The target is a YdhG-like domain-containing protein from Bacteroidota.

Target sequence: MAKKAASKAAKTVKKSIQKPAKKTAKKVAAKTTKVSNKDINDTPKVNVFLKDLKHPLKPELEALRSIIMNANSKLSERIKWNAPSFFYKEDMAAFNMRSQTYILIVFIFYNGAMIDDNTGLLEGDYKDRRLAKFFSMEDVLAKKATLEKVVNQWVRLIEQ

Starting minibinder sequence: MTGKEILKLLEDNPEILQTMLKFFAAEADEEQMERLREKFLEAAKNAKNFDDFEKAAEKAVDEE

Nothing here was measured experimentally; all structures and effects on binding are computational predictions.

Trial 1 makes two replacements in the binder, Met20Pro and Ala28Val. Met20, in helix 2, packs on the target's Trp81, while loop residue Ala28 hydrogen-bonds through its backbone to the target's Arg129. Predicted binding is greatly reduced. Pro20 still reaches Trp81, but the binder shifts and Val28 has no lasting contact. Proline lacks the amide hydrogen a helix relies on, and branched valine may strain the loop, so either could be responsible.

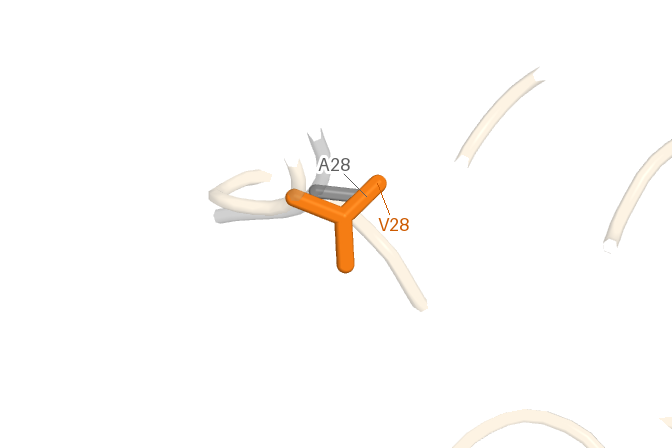
Ala28Val, with the old binder laid onto the new pose; close-ups show old side chains gray, new ones orange and target residues blue, though none is near enough here. Only one of the repeated predictions is pictured each time, with dashes for its possible hydrogen bonds; the text goes by what most predictions agree on, which may be fewer bonds.

Trial 2 pairs Met20Pro with Lys22Leu. Lys22, also in helix 2, lies against the target's Ile108, Asp128 and Arg129, forming a salt bridge with Asp128. Again, predicted binding is much reduced. Leucine keeps the packing but cannot make the bridge, although the binder's Gln18 now hydrogen-bonds to Asp128. The proline, shared with trial 1, is the likelier culprit.

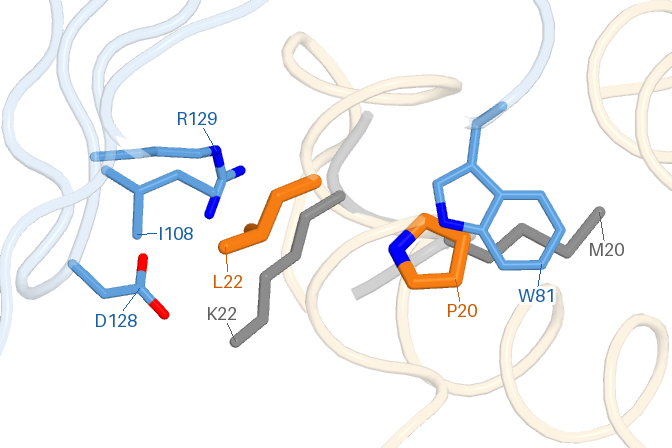
Lys22Leu and Met20Pro with the target's Trp81, Ile108, Asp128 and Arg129.

Trial 3 brings Glu15Gln and Phe24Met to helix 2. Glu15 has no persistent target contact; Phe24 rests on the target's Trp81 and makes a backbone hydrogen bond to its Asn96. Predicted binding is improved, and both replacements carry forward in the best design so far. Met24 keeps the same partners and Gln15 stays off the interface, so the contacts do not explain the gain. Flexible methionine may fit the indole more comfortably, or removing a charge may help.

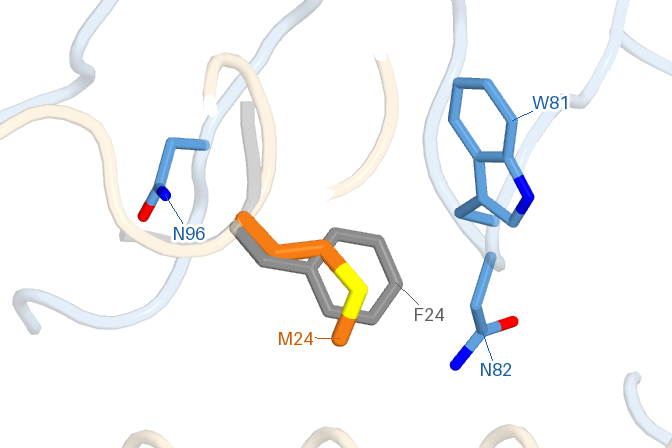
Phe24Met beside the target's Trp81, Asn82 and Asn96.

In trial 4, Met20Leu and Lys22Met change the side chains facing the target's Trp81 and Asp128. The result is a large reduction in predicted binding. Leu20 only grazes Trp81, and Met22 packs without a salt bridge. As the binder moves, its Met24 leaves Trp81, and its Thr19 and Phe23 leave the target's Asp91. Shorter, branched leucine may seat the helix less well than methionine.

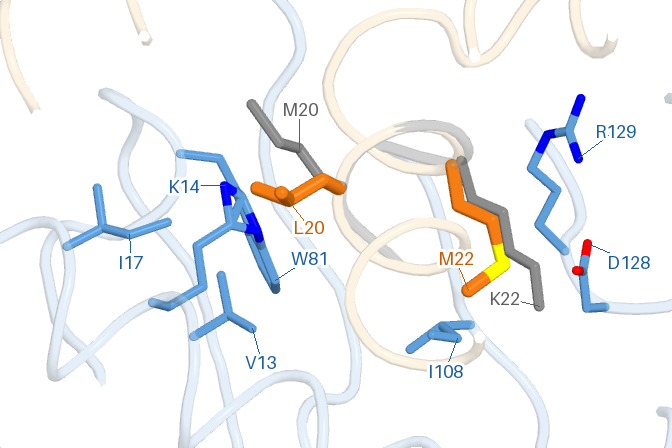
Lys22Met and Met20Leu near the target's Trp81, Ile108, Asp128 and Arg129, with the old binder laid onto the new pose.

Trial 5 turns to helix 4 with Glu58Asp and Asp62Ser. Glu58 hydrogen-bonds to the target's Asn82, and Asp62 forms a salt bridge with its Arg98. Predicted binding is essentially unchanged, and neither is kept. Asp58 takes over the bridge while Ser62 hydrogen-bonds to the same arginine, which apparently accepts a carboxylate from either position.

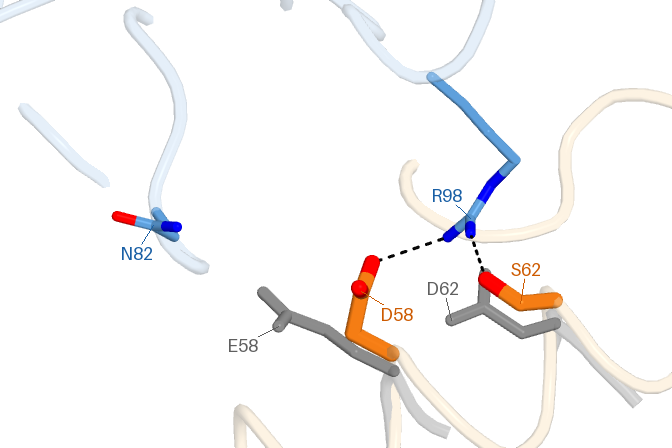
Glu58Asp and Asp62Ser with the target's Asn82 and Arg98.

Trial 6 combines Met20Phe with Met33Lys. Met20 sits on the target's Trp81, and Met33, in helix 3, just brushes its Arg129. Predicted binding is sharply reduced. Phe20 still meets Trp81, but Lys33 puts a positive charge beside the arginine, the pose changes, and the binder's Ala28 loses its hydrogen bond to Arg129. Charge repulsion is a plausible cause, as is the rigid ring at position 20.

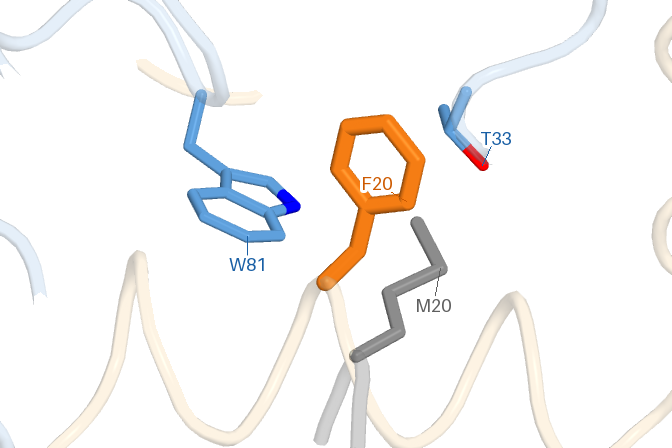
Met20Phe with the target's Thr33 and Trp81.

The replacements in trial 7 are Ala26Ser and Glu54Phe. In the binder's loop, Ala26 packs on the target's Val106 and makes a backbone hydrogen bond to its Arg129; Glu54, in helix 4, skims the target's Trp81 and Asn82. This pair leaves predicted binding reduced. Ser26 keeps its contacts and Phe54 packs on both neighbours, but the binder loses contacts from Thr19, Met24 and Glu27 to the target's Asp91, Trp81 and Tyr102, respectively. The ring may crowd out existing packing, or the hydroxyl may suit Val106 poorly.

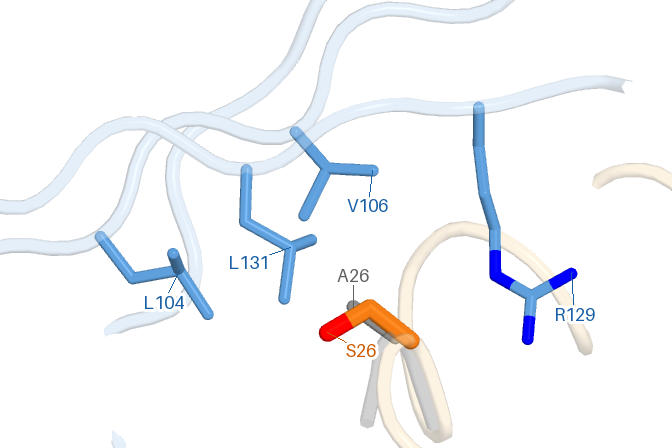
Ala26Ser among the target's Leu104, Val106, Arg129 and Leu131.

Trial 8 tests Glu27Ala and Asp51Tyr. Loop residue Glu27 hydrogen-bonds to the target's Tyr102 and forms a salt bridge with its Lys133, whereas Asp51, in helix 4, holds no regular contact. Predicted binding is greatly reduced, and the binder can no longer be placed reliably. There are no new contacts to trust, but removing the engaged carboxylate seems the likelier cause.

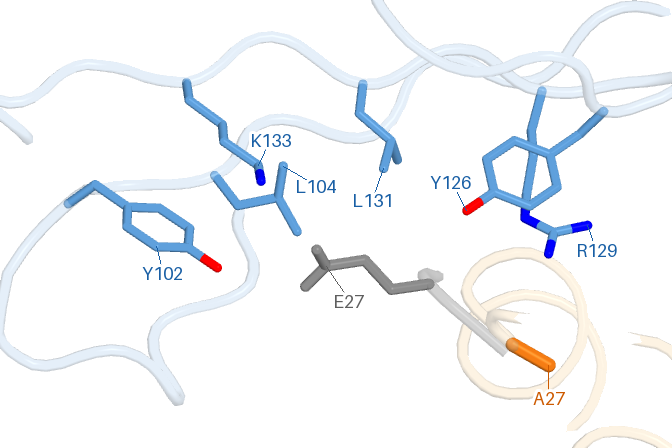
Glu27Ala laid onto the earlier design's pose, near the target's Tyr102, Leu104 and Lys133.

Trial 9 introduces Phe23Lys and Phe50Lys. Phe23, in helix 2, lies among the target's Trp81, Asp91, Ala93, Ala94, Val106 and Ile108, with a backbone hydrogen bond to its Asn96. Phe50, in helix 4, packs on the target's Lys34. A steep reduction in predicted binding follows. In a shifted pose, Lys23 gains a salt bridge to Asp91 but gives up Trp81, Ala93 and Val106, and Lys50 hardly reaches Trp81. An ion pair probably cannot repay the loss of an aromatic ring from so hydrophobic a site.

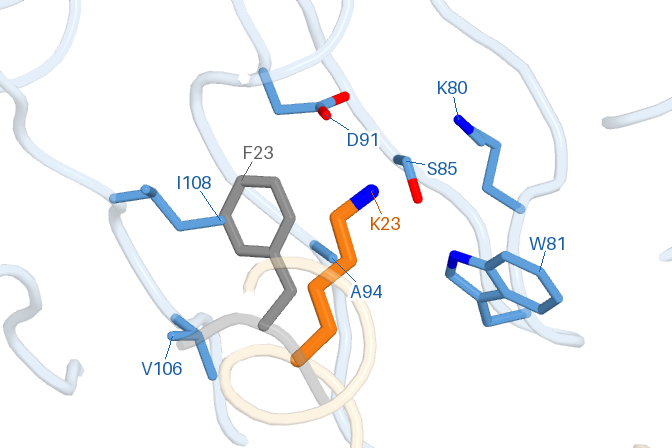
Phe23Lys with the target's Trp81, Asp91, Ala94, Val106 and Ile108.

Trial 10 makes Glu27Asp and Glu58Tyr, replacing the glutamate that holds the target's Tyr102 and Lys133 and the one bonded to its Asn82. Predicted binding is about unchanged, so the pair is not adopted. The binder repositions, and the shorter Asp27 loses both bonds, only brushing the target's Tyr126 and Leu131. Tyr58 packs on the target's Trp81 and Arg98 and hydrogen-bonds to the Trp81 backbone, as the binder's Glu54 now does too. These gains may offset the loss, or the retained negative charge may be enough.

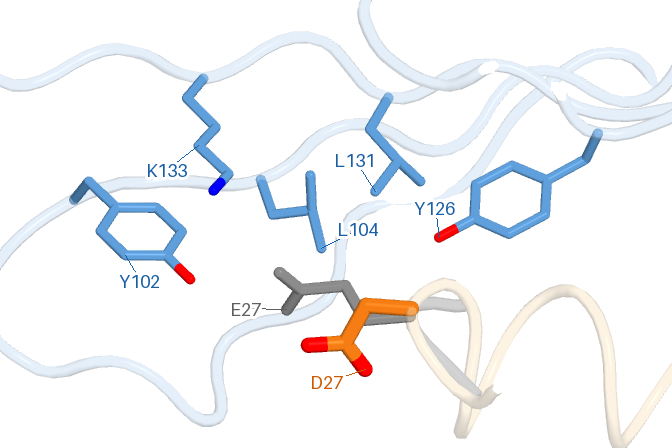
Glu27Asp near the target's Tyr102, Tyr126, Leu131 and Lys133.

In trial 11, helix 4 receives Asp51Ile and Glu54Ile. Asp51 has no stable partner on the target, and Glu54 only skims its Trp81 and Asn82. There is no appreciable change in predicted binding, and both are set aside. The pose moves, with Ile54 packing on Trp81 and Ile51 still unengaged. Extra hydrophobic contact here does not seem sufficient, and Asp51 looks dispensable, which points back to Glu27Ala in trial 8.

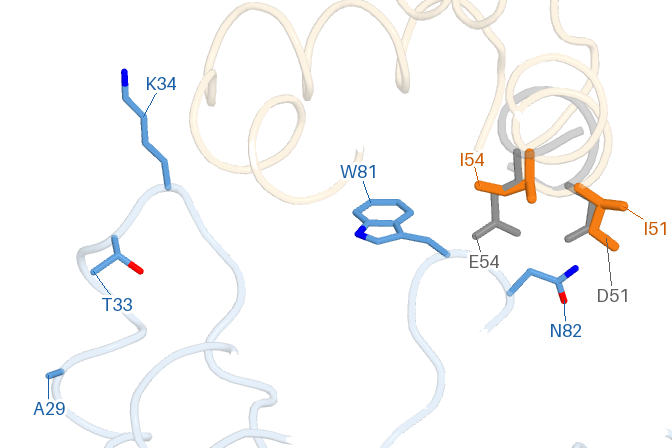
Glu54Ile and Asp51Ile with the target's Thr33, Lys34, Trp81 and Asn82.

Trial 12 couples Met20Ile with Glu27Phe, altering the contact with the target's Trp81 and the polar links to its Tyr102 and Lys133. Predicted binding is severely reduced. No dependable pose emerges, so the reason can only be inferred: isoleucine branches close to the helix backbone, and phenylalanine offers nothing to complement the lysine's charge.

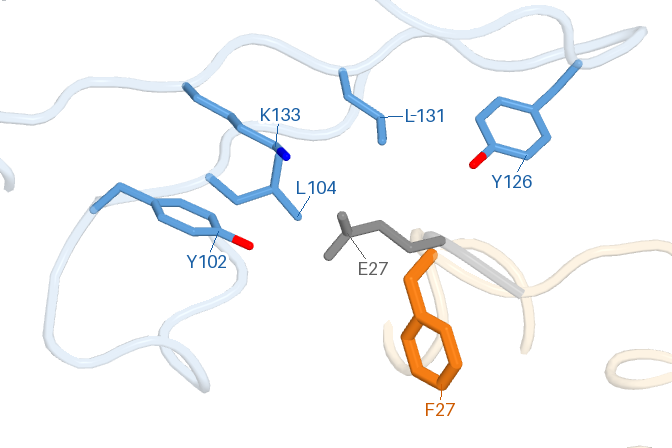
Glu27Phe laid onto the earlier design's pose, near the target's Tyr102, Leu104 and Lys133.

Trial 13 applies Lys22Ala and Asp62Glu to the residues that form salt bridges with the target's Asp128 and Arg98, respectively. Predicted binding stays practically unchanged, and the best design so far stands. The binder shifts, both new side chains make only glancing contact, and its Gln18 picks up a hydrogen bond to Asp128. Neither bridge appears essential, which makes position 20 the stronger suspect in trials 2 and 4.

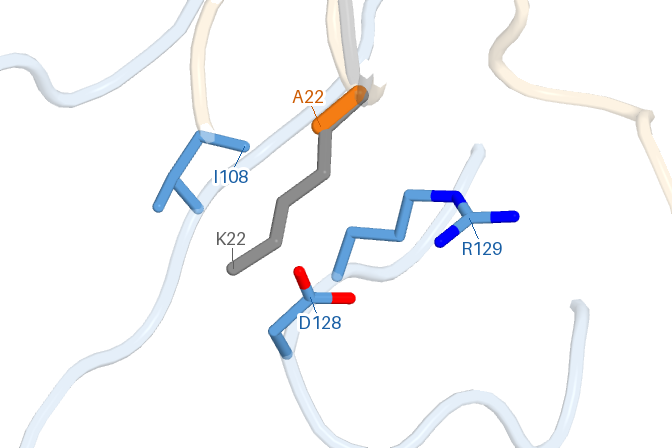
Lys22Ala by the target's Ile108, Asp128 and Arg129, with the old binder laid onto the new pose.

Trial 14 tries Met33Phe and Glu54Met. Both old residues are at the fringe, Met33 by the target's Arg129 and Glu54 by its Trp81 and Asn82. Here predicted binding is improved, and the pair joins Gln15 and Met24 in the best design so far. Phe33 packs on Arg129 and Met54 on Trp81 and Asn82, while the binder's Lys22 loses its packing on the target's Asp128 but keeps the salt bridge. An aromatic face suits arginine, and methionine may adapt to Trp81 better than phenylalanine or isoleucine, though the credit cannot be divided.

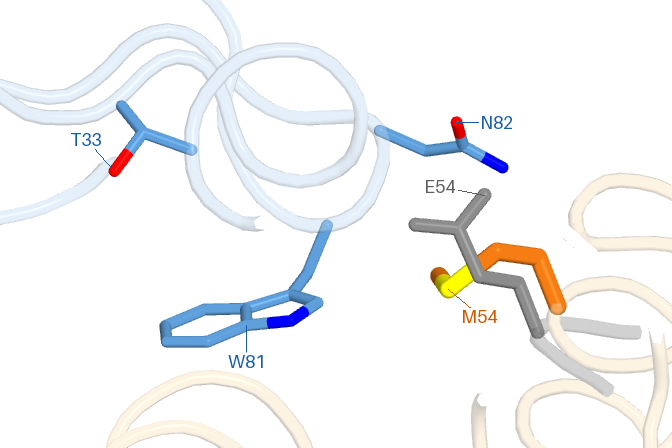
Glu54Met with the target's Thr33, Trp81 and Asn82.

Trial 15 consists of Leu9Phe and Ala28Ser. Leu9, in helix 1, makes no consistent target contact, and Ala28 bonds through its backbone to the target's Arg129. With predicted binding effectively unchanged, neither is retained. The pose shifts and Phe9 meets the target's Lys15, to no evident benefit. Ser28 preserves the backbone bond, suggesting that a small side chain is adequate there.

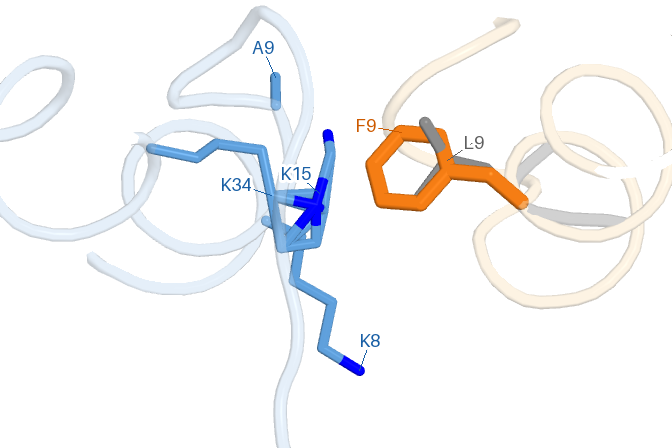
Leu9Phe near the target's Lys8, Ala9, Lys15 and Lys34, with the old binder laid onto the new pose.

Trial 16 makes Lys22Ile and Phe23Tyr. Lys22 packs on the target's Ile108 and Arg129 and pairs with its Asp128; Phe23 now contacts the target's Asp91, Ala93, Ala94, Asn96, Val106 and Ile108. Predicted binding remains about the same, so these are left behind. Ile22 trades the bridge for broader packing that includes Val106. Tyr23 hydrogen-bonds to Asp91 and reaches the target's Lys80, Trp81 and Ser85, but leaves Ala93 and Val106, and the binder's Met24 comes off Trp81. The site seems to accommodate either ring, with gains and losses balancing.

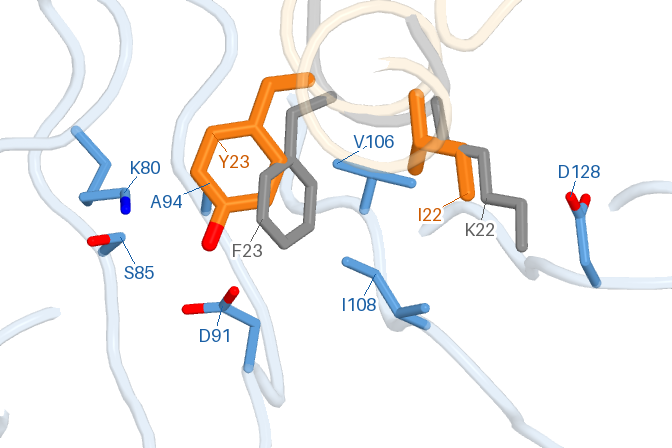
Phe23Tyr and Lys22Ile among the target's Lys80, Ser85, Asp91, Val106, Ile108 and Asp128.

Trial 17 pairs Lys22Gln, at the salt bridge to the target's Asp128, with Phe50Trp, whose old ring now lies on the target's Trp81. The pair leaves predicted binding nearly unchanged and is not kept. Gln22 loses the bridge but still packs on the target's Ile108 and Arg129, and Trp50 stays on Trp81. The lysine's charge again looks optional, and the larger ring finds no new partner.

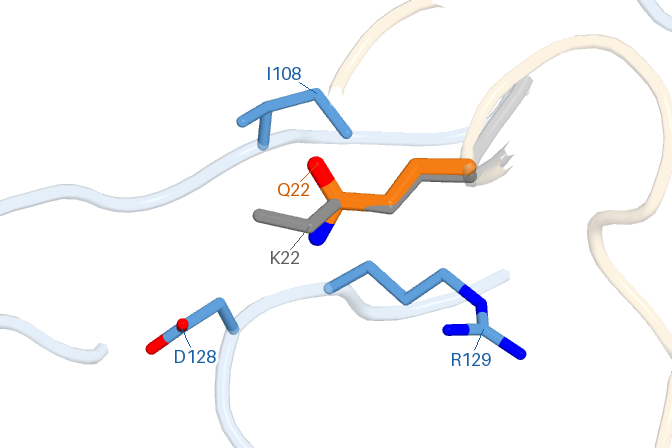
Lys22Gln with the target's Ile108, Asp128 and Arg129.

Trial 18 changes the loop with Ala26Met and Glu27Asn. Ala26 sits against the target's Val106 with its backbone bonded to the target's Arg129, while Glu27 engages the target's Tyr102, Leu104 and Lys133. Predicted binding is drastically reduced, leaving the binder's placement uncertain. Methionine may be too large for the alanine's space, and asparagine removes the negative charge, as in the other variants that lost a reliable pose.

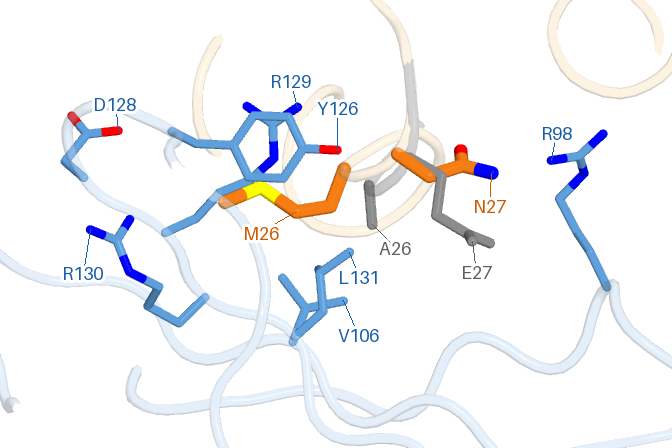
Glu27Asn and Ala26Met laid onto the earlier design's pose, near the target's Val106, Tyr126, Arg129 and Leu131.

The best design overall comes from trial 14 and carries Glu15Gln, Phe24Met, Met33Phe and Glu54Met. Its interface is confidently modelled, and its predicted binding is greatly improved over the start.

Final sequence: MTGKEILKLLEDNPQILQTMLKFMAAEADEEQFERLREKFLEAAKNAKNFDDFMKAAEKAVDEE

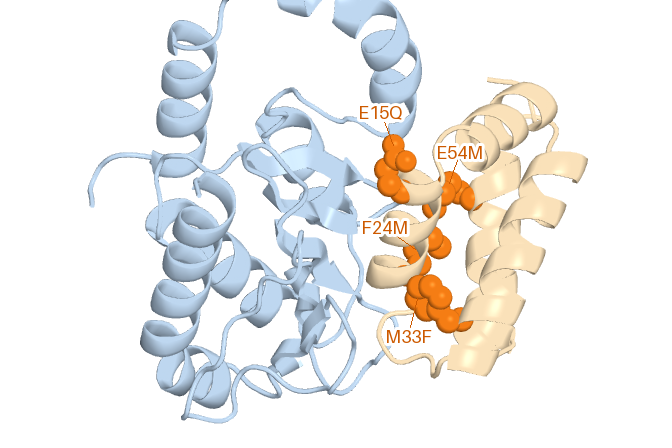
The final complex, with the target pale blue, the binder pale orange and side chains that differ from the start as orange spheres.

The predictions favor a binder that sets an aromatic ring at position 23, phenylalanine or tyrosine, into the patch around the target's Ala94 and Ile108, and surrounds the target's Trp81 with hydrophobic side chains: Ile16, Met20, Met24, Phe50 and Met54. Methionine is the safest choice at binder position 20, since every variant with proline, leucine, phenylalanine or isoleucine there fares much worse, though always alongside another replacement.

The binder's backbone hydrogen-bonds from positions 23 and 24 to the target's Asn96, and from 26 and 28 to its Arg129. In the binder's loop, the predictions favor alanine at 26, alanine or serine at 28, and an acid at 27, where glutamate reaches the target's Tyr102 and Lys133. Phenylalanine at binder position 33 is favored against Arg129. Binder positions 22, 58 and 62 are more forgiving, and their salt bridges and hydrogen bonds appear negotiable. The choices to avoid, as far as paired replacements can show, are proline in helix 2, lysine at 23 or 33, bulk at 26 or 28, and loss of the negative charge at 27.